# Fitting a minibinder to the CaMKII association domain

A surface that mixes greasy and charged side chains poses a chemical problem: a binder must cover the nonpolar patches without stripping water from charges that it leaves unpaired. The target here, a protein containing the association domain of calcium/calmodulin-dependent protein kinase II (CaMKII), offers such a mixture.

Target sequence: MSAPPEQASPEQHLMHLQARLLEAIACGDWNEYTELCSPELTCFEPECDGHLVDGLDFHKYYFELAAHKKSTAPPPQQPMMARPAPPPQTTVLNTRIKMFGDNGALVTYNRLIQVHDDQTKKPTTLISMETRIWERQPGNRWMNVHFHRSFQGKS

Starting binder, 81 residues with three helices: MASSDDDRDYQRLLREIFRLVDRGMEEMKRSGISEEEIIERILPELMERFHELFGDVDPDEEEELEEILRQMIRYLLRQYR

The two are predicted to dock like this:
């Protein structure tokens, strides 16, 4: 049974929100993403080539574009589309939460991402280093306001 | 299912979008051509790049993809102007 809201620590609450956010991203769940992210969210990511992405509108196009990618997997032989896909496995390591007073939080963590290496033709693991800033809104509603992502191995 | 996708090709596409937009902004500043003219130059190149990375799509999906990419280009041109 979950603790009553007035007894849960801010850190416990943010751990829950962090899990929800990562699940929304993994599943392409735009509605849940907008429940957790500020309309003024700012992002640095390697694929944005040094640009700061400001606001949530570009993220919407990102979600829509990802839905149009052609799958390279063989078509299912059965109506797998009628069942919810299992959540993607995300390996999250080293989650740390640092509170700044009552209304701000820094959340840092690593993610392990398995990819196919085109050069070696073998599976490899990328390590993503991720930083999120969360801000508490009225009604104890926390929103992600900044995201920074980089990959291990870039010197 | 989305997180099981190969992020490498998607990252390449996004990087290409930003690169082409940067070039378009420089052309708008240098030559005074309109936002719509830059979009019409960038979009076919980006569509070709999408197909190189992810393969062909149905004609109806092609139209939707084109509109998504057009909106992305327009958004970025306005945000970084």
């Amino acid at each position: 049974m979950s603790a009553p809201p007035e007894q849960a620590s801010p850190e416990q609450h943010l751990m829950h929100l962090q899990a929800r956010l990562l699940e929304a991203i993994a599943c392409g769940d735009w509605n849940e993403y907008t429940e957790l992210c500020s309309p003024e969210l700012t992002c640095f990511e390697p694929e944005c080539d040094g640009h700061l992405v400001d606001g949530l509108d570009f993220h919407k196009y990102y979600f829509e574009l990802a839905a149009h990618k052609k799958s390279t997997a063989p078509p299912p032989q059965q109506p797998m589309m009628a069942r919810p896909a299992p959540p993607p496995q995300t390996t999250v390591l080293n989650t740390r939460i640092k509170m700044f007073g009552d209304n701000g939080a820094l959340v840092t963590y690593n993610r392990l991402i398995q990819v196919h290496d085109d050069q070696t033709k073998k599976p490899t693991t990328l390590i993503s280093m991720e930083t999120r800033i969360w801000e508490r809104q009225p009604g104890n509603r926390w929103m992600n306001v900044h995201f920074h992502r980089s990959f291990q191995g870039k010197s | 299912m989305a997180s099981s996708d190969d992020d490498r090709d998607y990252q390449r596409l996004l990087r290409e979008i930003f690169r082409l937009v940067d070039r378009g902004m420089e052309e708008m500043k240098r030559s005074g051509i309109s936002e719509e003219e830059i979009i019409e130059r960038i979009l076919p190149e980006l569509m070709e790049r999408f197909h190189e990375l992810f393969g062909d799509v149905d004609p109806d999906e092609e139209e939707e993809l084109e509109e998504i990419l057009r909106q992305m280009i327009r958004y970025l041109l306005r945000q970084y102007r």

Every structure and every effect on binding described here is computed, and none is measured. At each step, a script makes several swaps in the best design so far, called the parent. Residues belong to the binder unless marked as the target's.

At the start, helix 1 lays F18 against target C48, H51, V53 and F58, while helix 3 runs along target F58, Y61, L65 and H68.

## Step 1

With D7F and Y10D in helix 1 and Q71G and Q79K in helix 3, the variant is predicted to bind more strongly than the starting design. It becomes the parent.

D7 has no lasting contact, whereas F7 covers target I113, L126 and F151, a nonpolar patch suited to a ring. D10 trades tyrosine's packing and backbone hydrogen bonds for a salt bridge to target K69, and K79 replaces a backbone hydrogen bond to target D54 with a salt bridge. G71 largely lets go of target Y61. The binder also shifts, so no single swap can claim the gain.

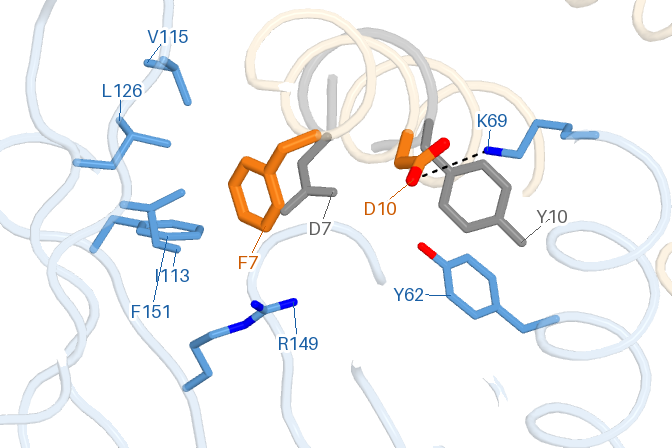
Y10D and D7F near target Y62, K69, I113, L126 and F151, with old side chains gray, new ones orange and target residues blue. Throughout, dashed lines are the polar contacts of just the one model drawn; the description keeps to bonds found in a majority of the models.

## Step 2

The variant carrying A2S near the N-terminus, L13Y in helix 1 and L69K in helix 3 is expected to show far weaker binding than the parent.

Position 2 stays peripheral, and Y13 now rests on target L65. K69 meets that same leucine, as L69 does in the parent. Putting a charge beside this greasy residue is a plausible cost.

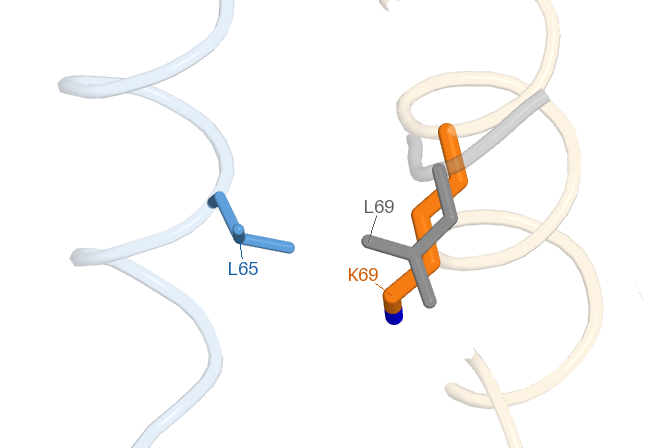
L69K beside target L65.

## Step 3

After Q11I and R15Q in helix 1, F54N in helix 2 and E61D in helix 3, the predicted affinity is higher. All four are carried forward.

I11 gives up a hydrogen bond to target E47 but adds target P46 to its packing on E47 and F151, a sensible setting for a hydrocarbon side chain. Q15 extends beyond target E47 to D49 and hydrogen-bonds to the backbones of target P46 and E47. N54 offers target K69 a hydrogen bond that phenylalanine cannot, while D61 stays on target T72.

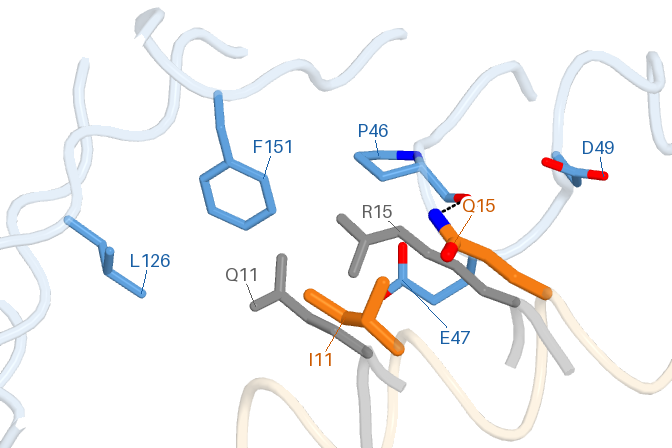
Q11I and R15Q near target P46, E47, D49 and F151.

## Step 4

Together, A2Y near the N-terminus, D22T in helix 1, and Y75R and L76E in helix 3 strongly disfavor binding in the prediction.

No reliable placement emerges, so only the old contacts offer clues. D22 hydrogen-bonds to target H51, Y75 lies on target D57, F58 and Y61, and L76 meets target F58. Two new charges probably suit that aromatic patch poorly.

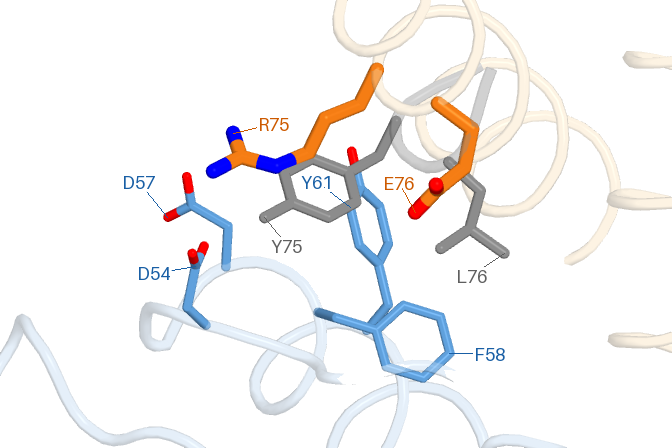
Y75R and L76E laid onto the parent's pose, near target D54, D57, F58 and Y61.

## Step 5

Under D5F in the N-terminal loop, R19M in helix 1, and L69F and Y75F in helix 3, the modelled interface becomes weaker.

M19 cannot keep arginine's salt bridge to target D49. F75 loses both the hydrogen bond to target D54's backbone and the contact with target Y61. F69 gains packing on target L65 and F5 removes a charge near target D118, apparently without compensating. The pose also moves, blurring the causes.

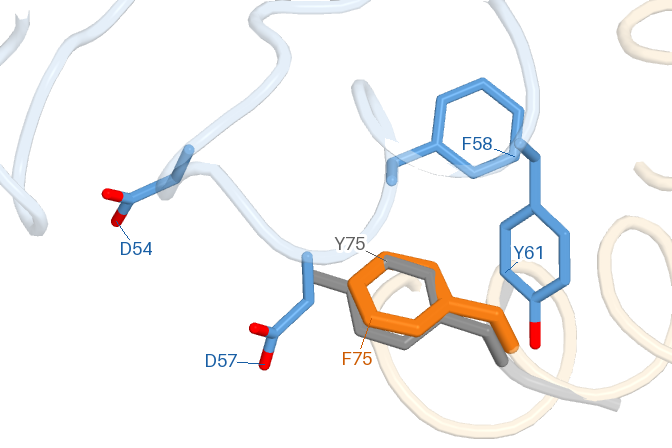
Y75F near target D54, D57, F58 and Y61.

## Step 6

With L14I, N54F and Y80L, one in each helix, the variant is predicted to bind less strongly than the parent.

I14 keeps leucine's neighbors, target E47, F58 and Y62. F54 and L80 still touch target K69 and H51, respectively, but forfeit hydrogen bonds to target K69 and the backbone of target L52. These polar links may matter even where packing survives.

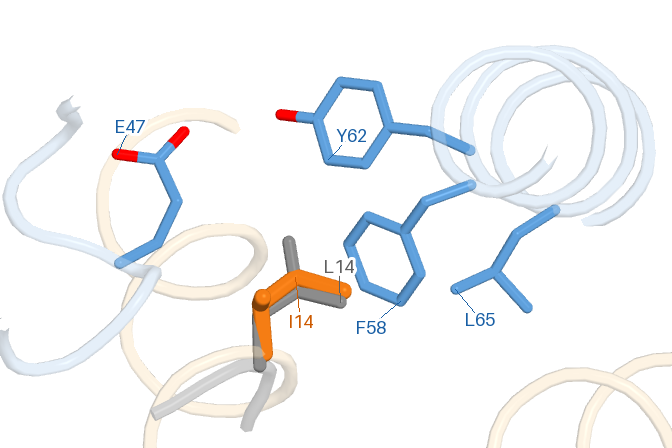
L14I among target E47, F58, Y62 and L65.

## Step 7

The variant with L65N, I68F, L76V and K79N, all in helix 3, is expected to show far weaker binding.

N65 turns packing on target H68 into a hydrogen bond, and the larger F68 additionally reaches target Y61. However, the shorter V76 leaves target F58, and neutral N79 drops the salt bridge to target D54. That lost charge pair is one plausible cause; new contacts alone promise little.

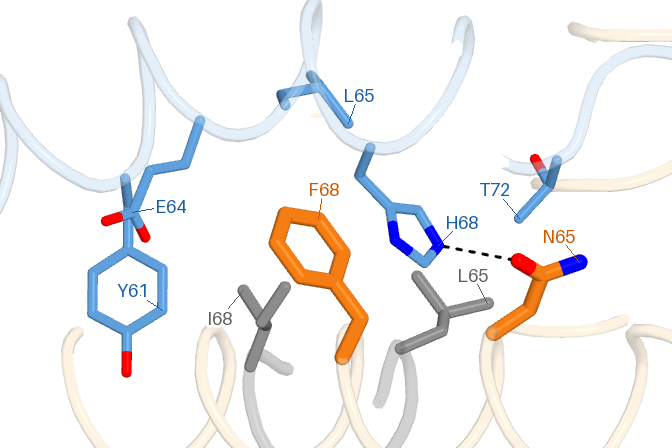
I68F and L65N near target Y61, E64, L65 and H68.

## Step 8

After L13M in helix 1, F50Y in helix 2, and L76F and Y80E in helix 3, the computed affinity is lower.

M13 loses an already faint contact, and Y50 loosens phenylalanine's hold on target L65, H68 and K69. F76 adds target V53 to its contact with F58. E80 abandons both target H51 and the backbone of target L52, suggesting again that tyrosine is useful here.

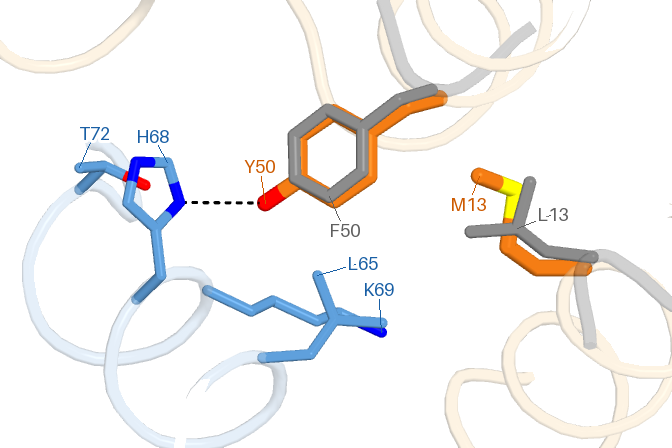
F50Y and L13M near target L65, H68, K69 and T72.

## Step 9

D6N, Q15V and R19N, all in helix 1, are predicted to disfavor binding strongly.

Position 6 only grazes target K69 either way. V15 loses the hydrogen bonds to the backbones of target P46 and E47, and short, neutral N19 cannot form a salt bridge with target D49. This acidic stretch probably needs longer, polar partners.

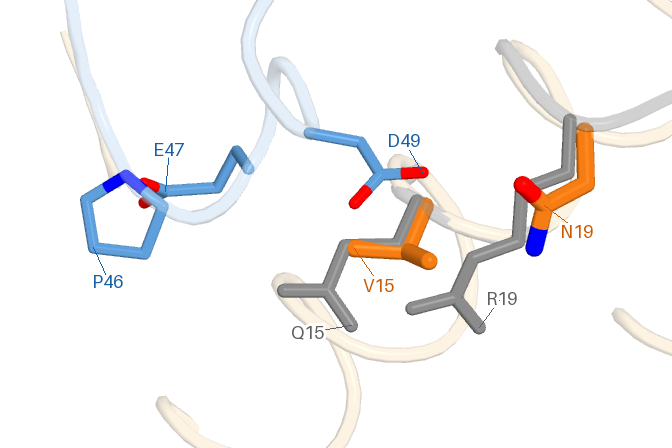
Q15V and R19N facing target P46, E47 and D49.

## Step 10

Under A2V near the N-terminus, D6A and F18L in helix 1, and E64I in helix 3, the predicted interface becomes far weaker.

The variant finds no dependable pose. In the parent, A2 and D6 hardly engage the target, E64 hydrogen-bonds to target H68, and F18 spans target E47, C48, H51, V53 and F58. Leucine may be too small to replace that ring.

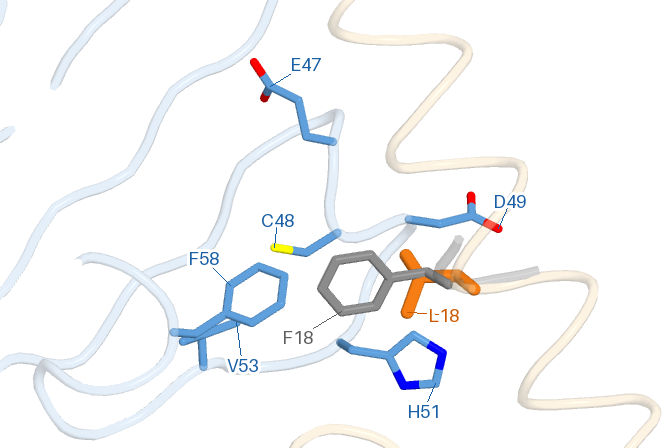
F18L near target E47, C48, H51, V53 and F58.

## Step 11

With F18M in helix 1 and E64N, Y75R and K79R in helix 3, the variant is predicted to bind far less strongly.

Again the placement is uncertain. The swaps remove the rings at 18 and 75, both packed on target F58, and alter the partners of target H68 and D54. Flexible methionine and arginine may be poor substitutes for flat, rigid rings.

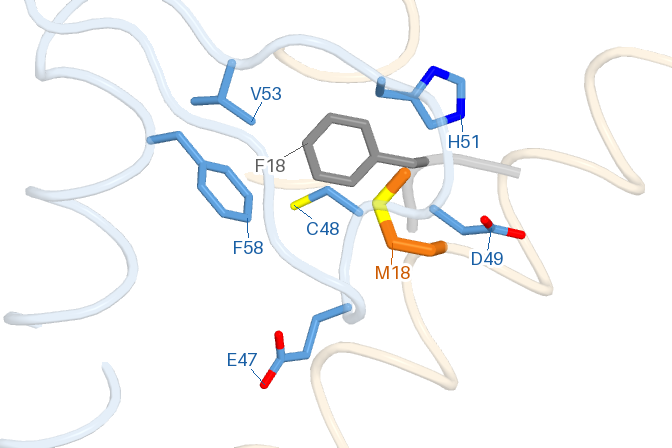
F18M near target C48, H51, V53 and F58.

## Step 12

The variant with the loop swaps S4K and V57L, plus F50Y in helix 2, is expected to show stronger binding. It becomes the parent.

K4 gives up serine's packing on target V115 and its backbone hydrogen bond to target H116. Y50 only skims the target, and L57 stays on target T72. Elsewhere, D5 and F7 gain target V115, while M72 and L76 leave target F58 and E64 loses its hydrogen bond. The contacts do not clearly explain the improvement, but F50Y alone is unlikely to explain step 8.

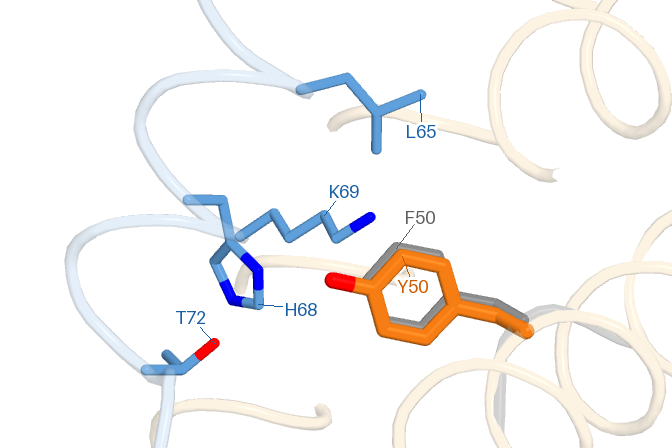
F50Y near target L65, H68, K69 and T72.

## Step 13

After D5E in the N-terminal loop, Q15R in helix 1 and Y75H in helix 3, the predicted affinity is about the same, and the parent stays.

E5 moves from target V115 to a backbone hydrogen bond with target D118, close to like charges. R15 exchanges its hydrogen bond to target P46 for a salt bridge to target D49. H75 keeps a ring on target D57, F58 and Y61 without tyrosine's hydrogen bond, so that bond may be dispensable, or its loss offset.

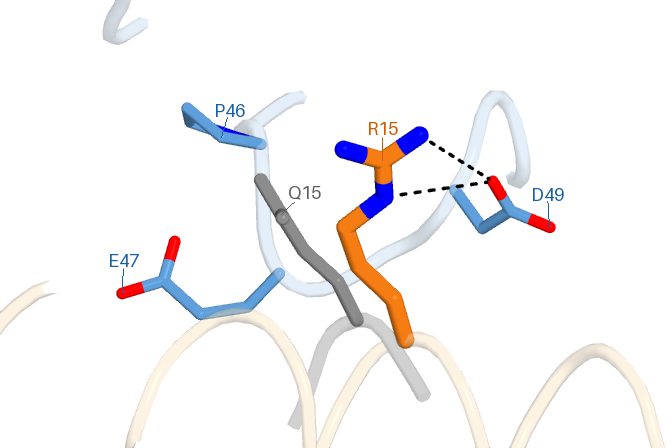
Q15R facing target P46, E47 and D49.

## Step 14

A2V near the N-terminus, F7Y and F18N in helix 1, and L65V in helix 3 strongly disfavor binding in the model.

V2 gains contacts with target P88 and H116, Y7 keeps most of phenylalanine's patch, and V65 stays on target H68. Small, polar N18 hydrogen-bonds to target E47's backbone but leaves target V53 and F58, probably the main cost.

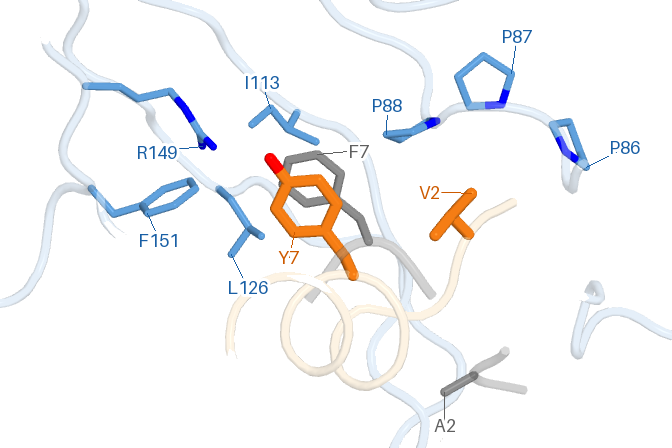
F7Y and A2V near target P88, I113, L126 and F151.

## Step 15

Under F7V and L14I in helix 1 and L65I and I68V in helix 3, the computed interface becomes weaker.

V7 retains only target L126, losing I113, V115 and F151, which suggests that this patch needs a broad side chain. I14 adds target F58, I65 stays on target H68, and V68 trades target H68 for Y61.

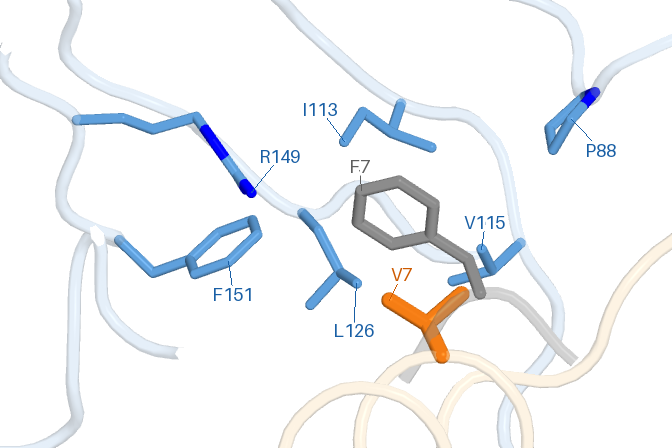
F7V near target I113, V115, L126 and F151.

## Step 16

With K4H in the N-terminal loop, F7W and F18I in helix 1, and D61T in helix 3, the variant is predicted to bind far less strongly.

H4 gains packing on target V115 and H116, W7 keeps most of its patch, and T61 preserves the old contacts. I18, like N18, fails to reach target V53 and F58, so being nonpolar appears insufficient here.

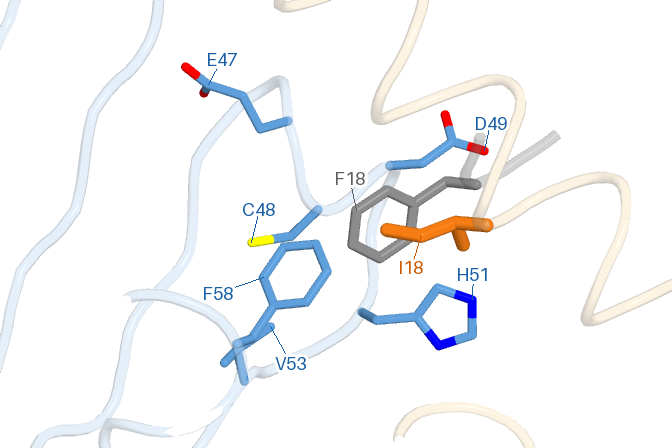
F18I near target C48, H51, V53 and F58.

## Step 17

The variant with D5N in the N-terminal loop, F18H in helix 1, and L65N and K79L in helix 3 is expected to show far weaker binding.

No trustworthy pose results. H18 offers a smaller, more polar ring, N65 replaces the leucine on target H68, and L79 cannot pair with target D54. Any of these could contribute.

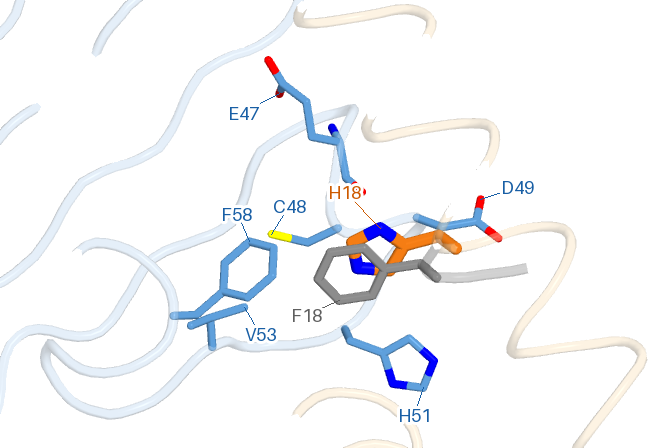
H18 from the F18H swap, near target C48, H51, V53 and F58.

## Step 18

After I11R, L13E and L14I in helix 1 and E64K in helix 3, the predicted affinity is lower.

R11 and E13 form salt bridges with target E47 and K69, respectively, and K64 stays on target H68. However, R11 leaves target P46 and F151 and approaches the positive target R149, which may outweigh those gains. I14 again keeps its contacts, yet every variant containing it falls behind; its branching near the backbone may suit the helix poorly.

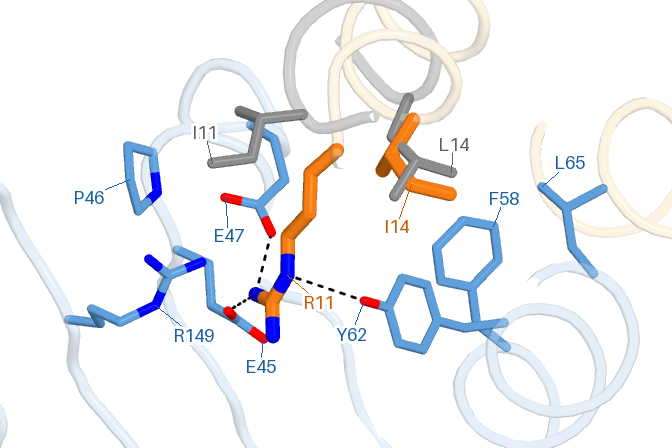
I11R and L14I near target P46, E47, F58, Y62 and R149.

## The best design

The parent from step 12 is the best overall, with a confidently modelled interface and far stronger predicted binding than the start. It carries the swaps from steps 1, 3 and 12.

Final sequence: MASKDDFRDDIRLLQEIFRLVDRGMEEMKRSGISEEEIIERILPELMERYHELNGDLDPDDEEELEEILRGMIRYLLRKYR

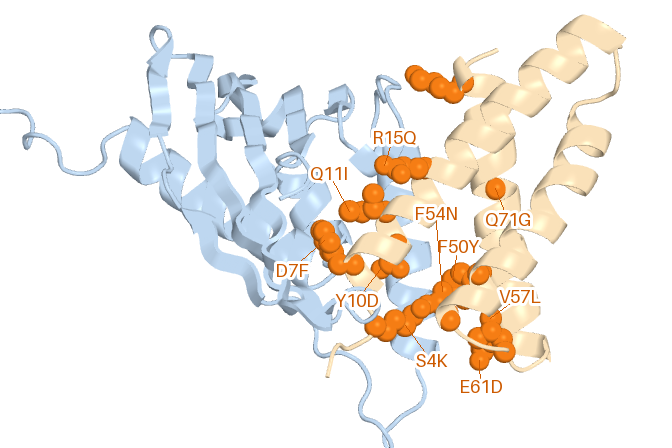
The final complex, with the target pale blue, the binder pale orange and side chains that differ from the start as orange spheres.

## What this target wants

Because swaps always come in groups, these preferences are inferences. The predictions most consistently favor F18 against target C48, H51, V53 and F58: every variant replacing it fares far worse. They also favor F7 over target I113, V115, L126 and F151, and a ring at 75 on target F58 and Y61. Aliphatic side chains fill in, with I11 on target P46 and F151, L14 on target Y62, and I68 and L69 on target L65.

Around this packing, the predictions favor matched polar partners: R19 for target D49, K79 for target D54, D10 and N54 for target K69, a long polar residue at 15 for the target's P46–D49 stretch, and Y80 for the backbone of target L52.

They argue against shrinking the rings at 7 and 18, putting charges at 11, 69, 75 or 76, and giving up the salt bridges at 19 and 79.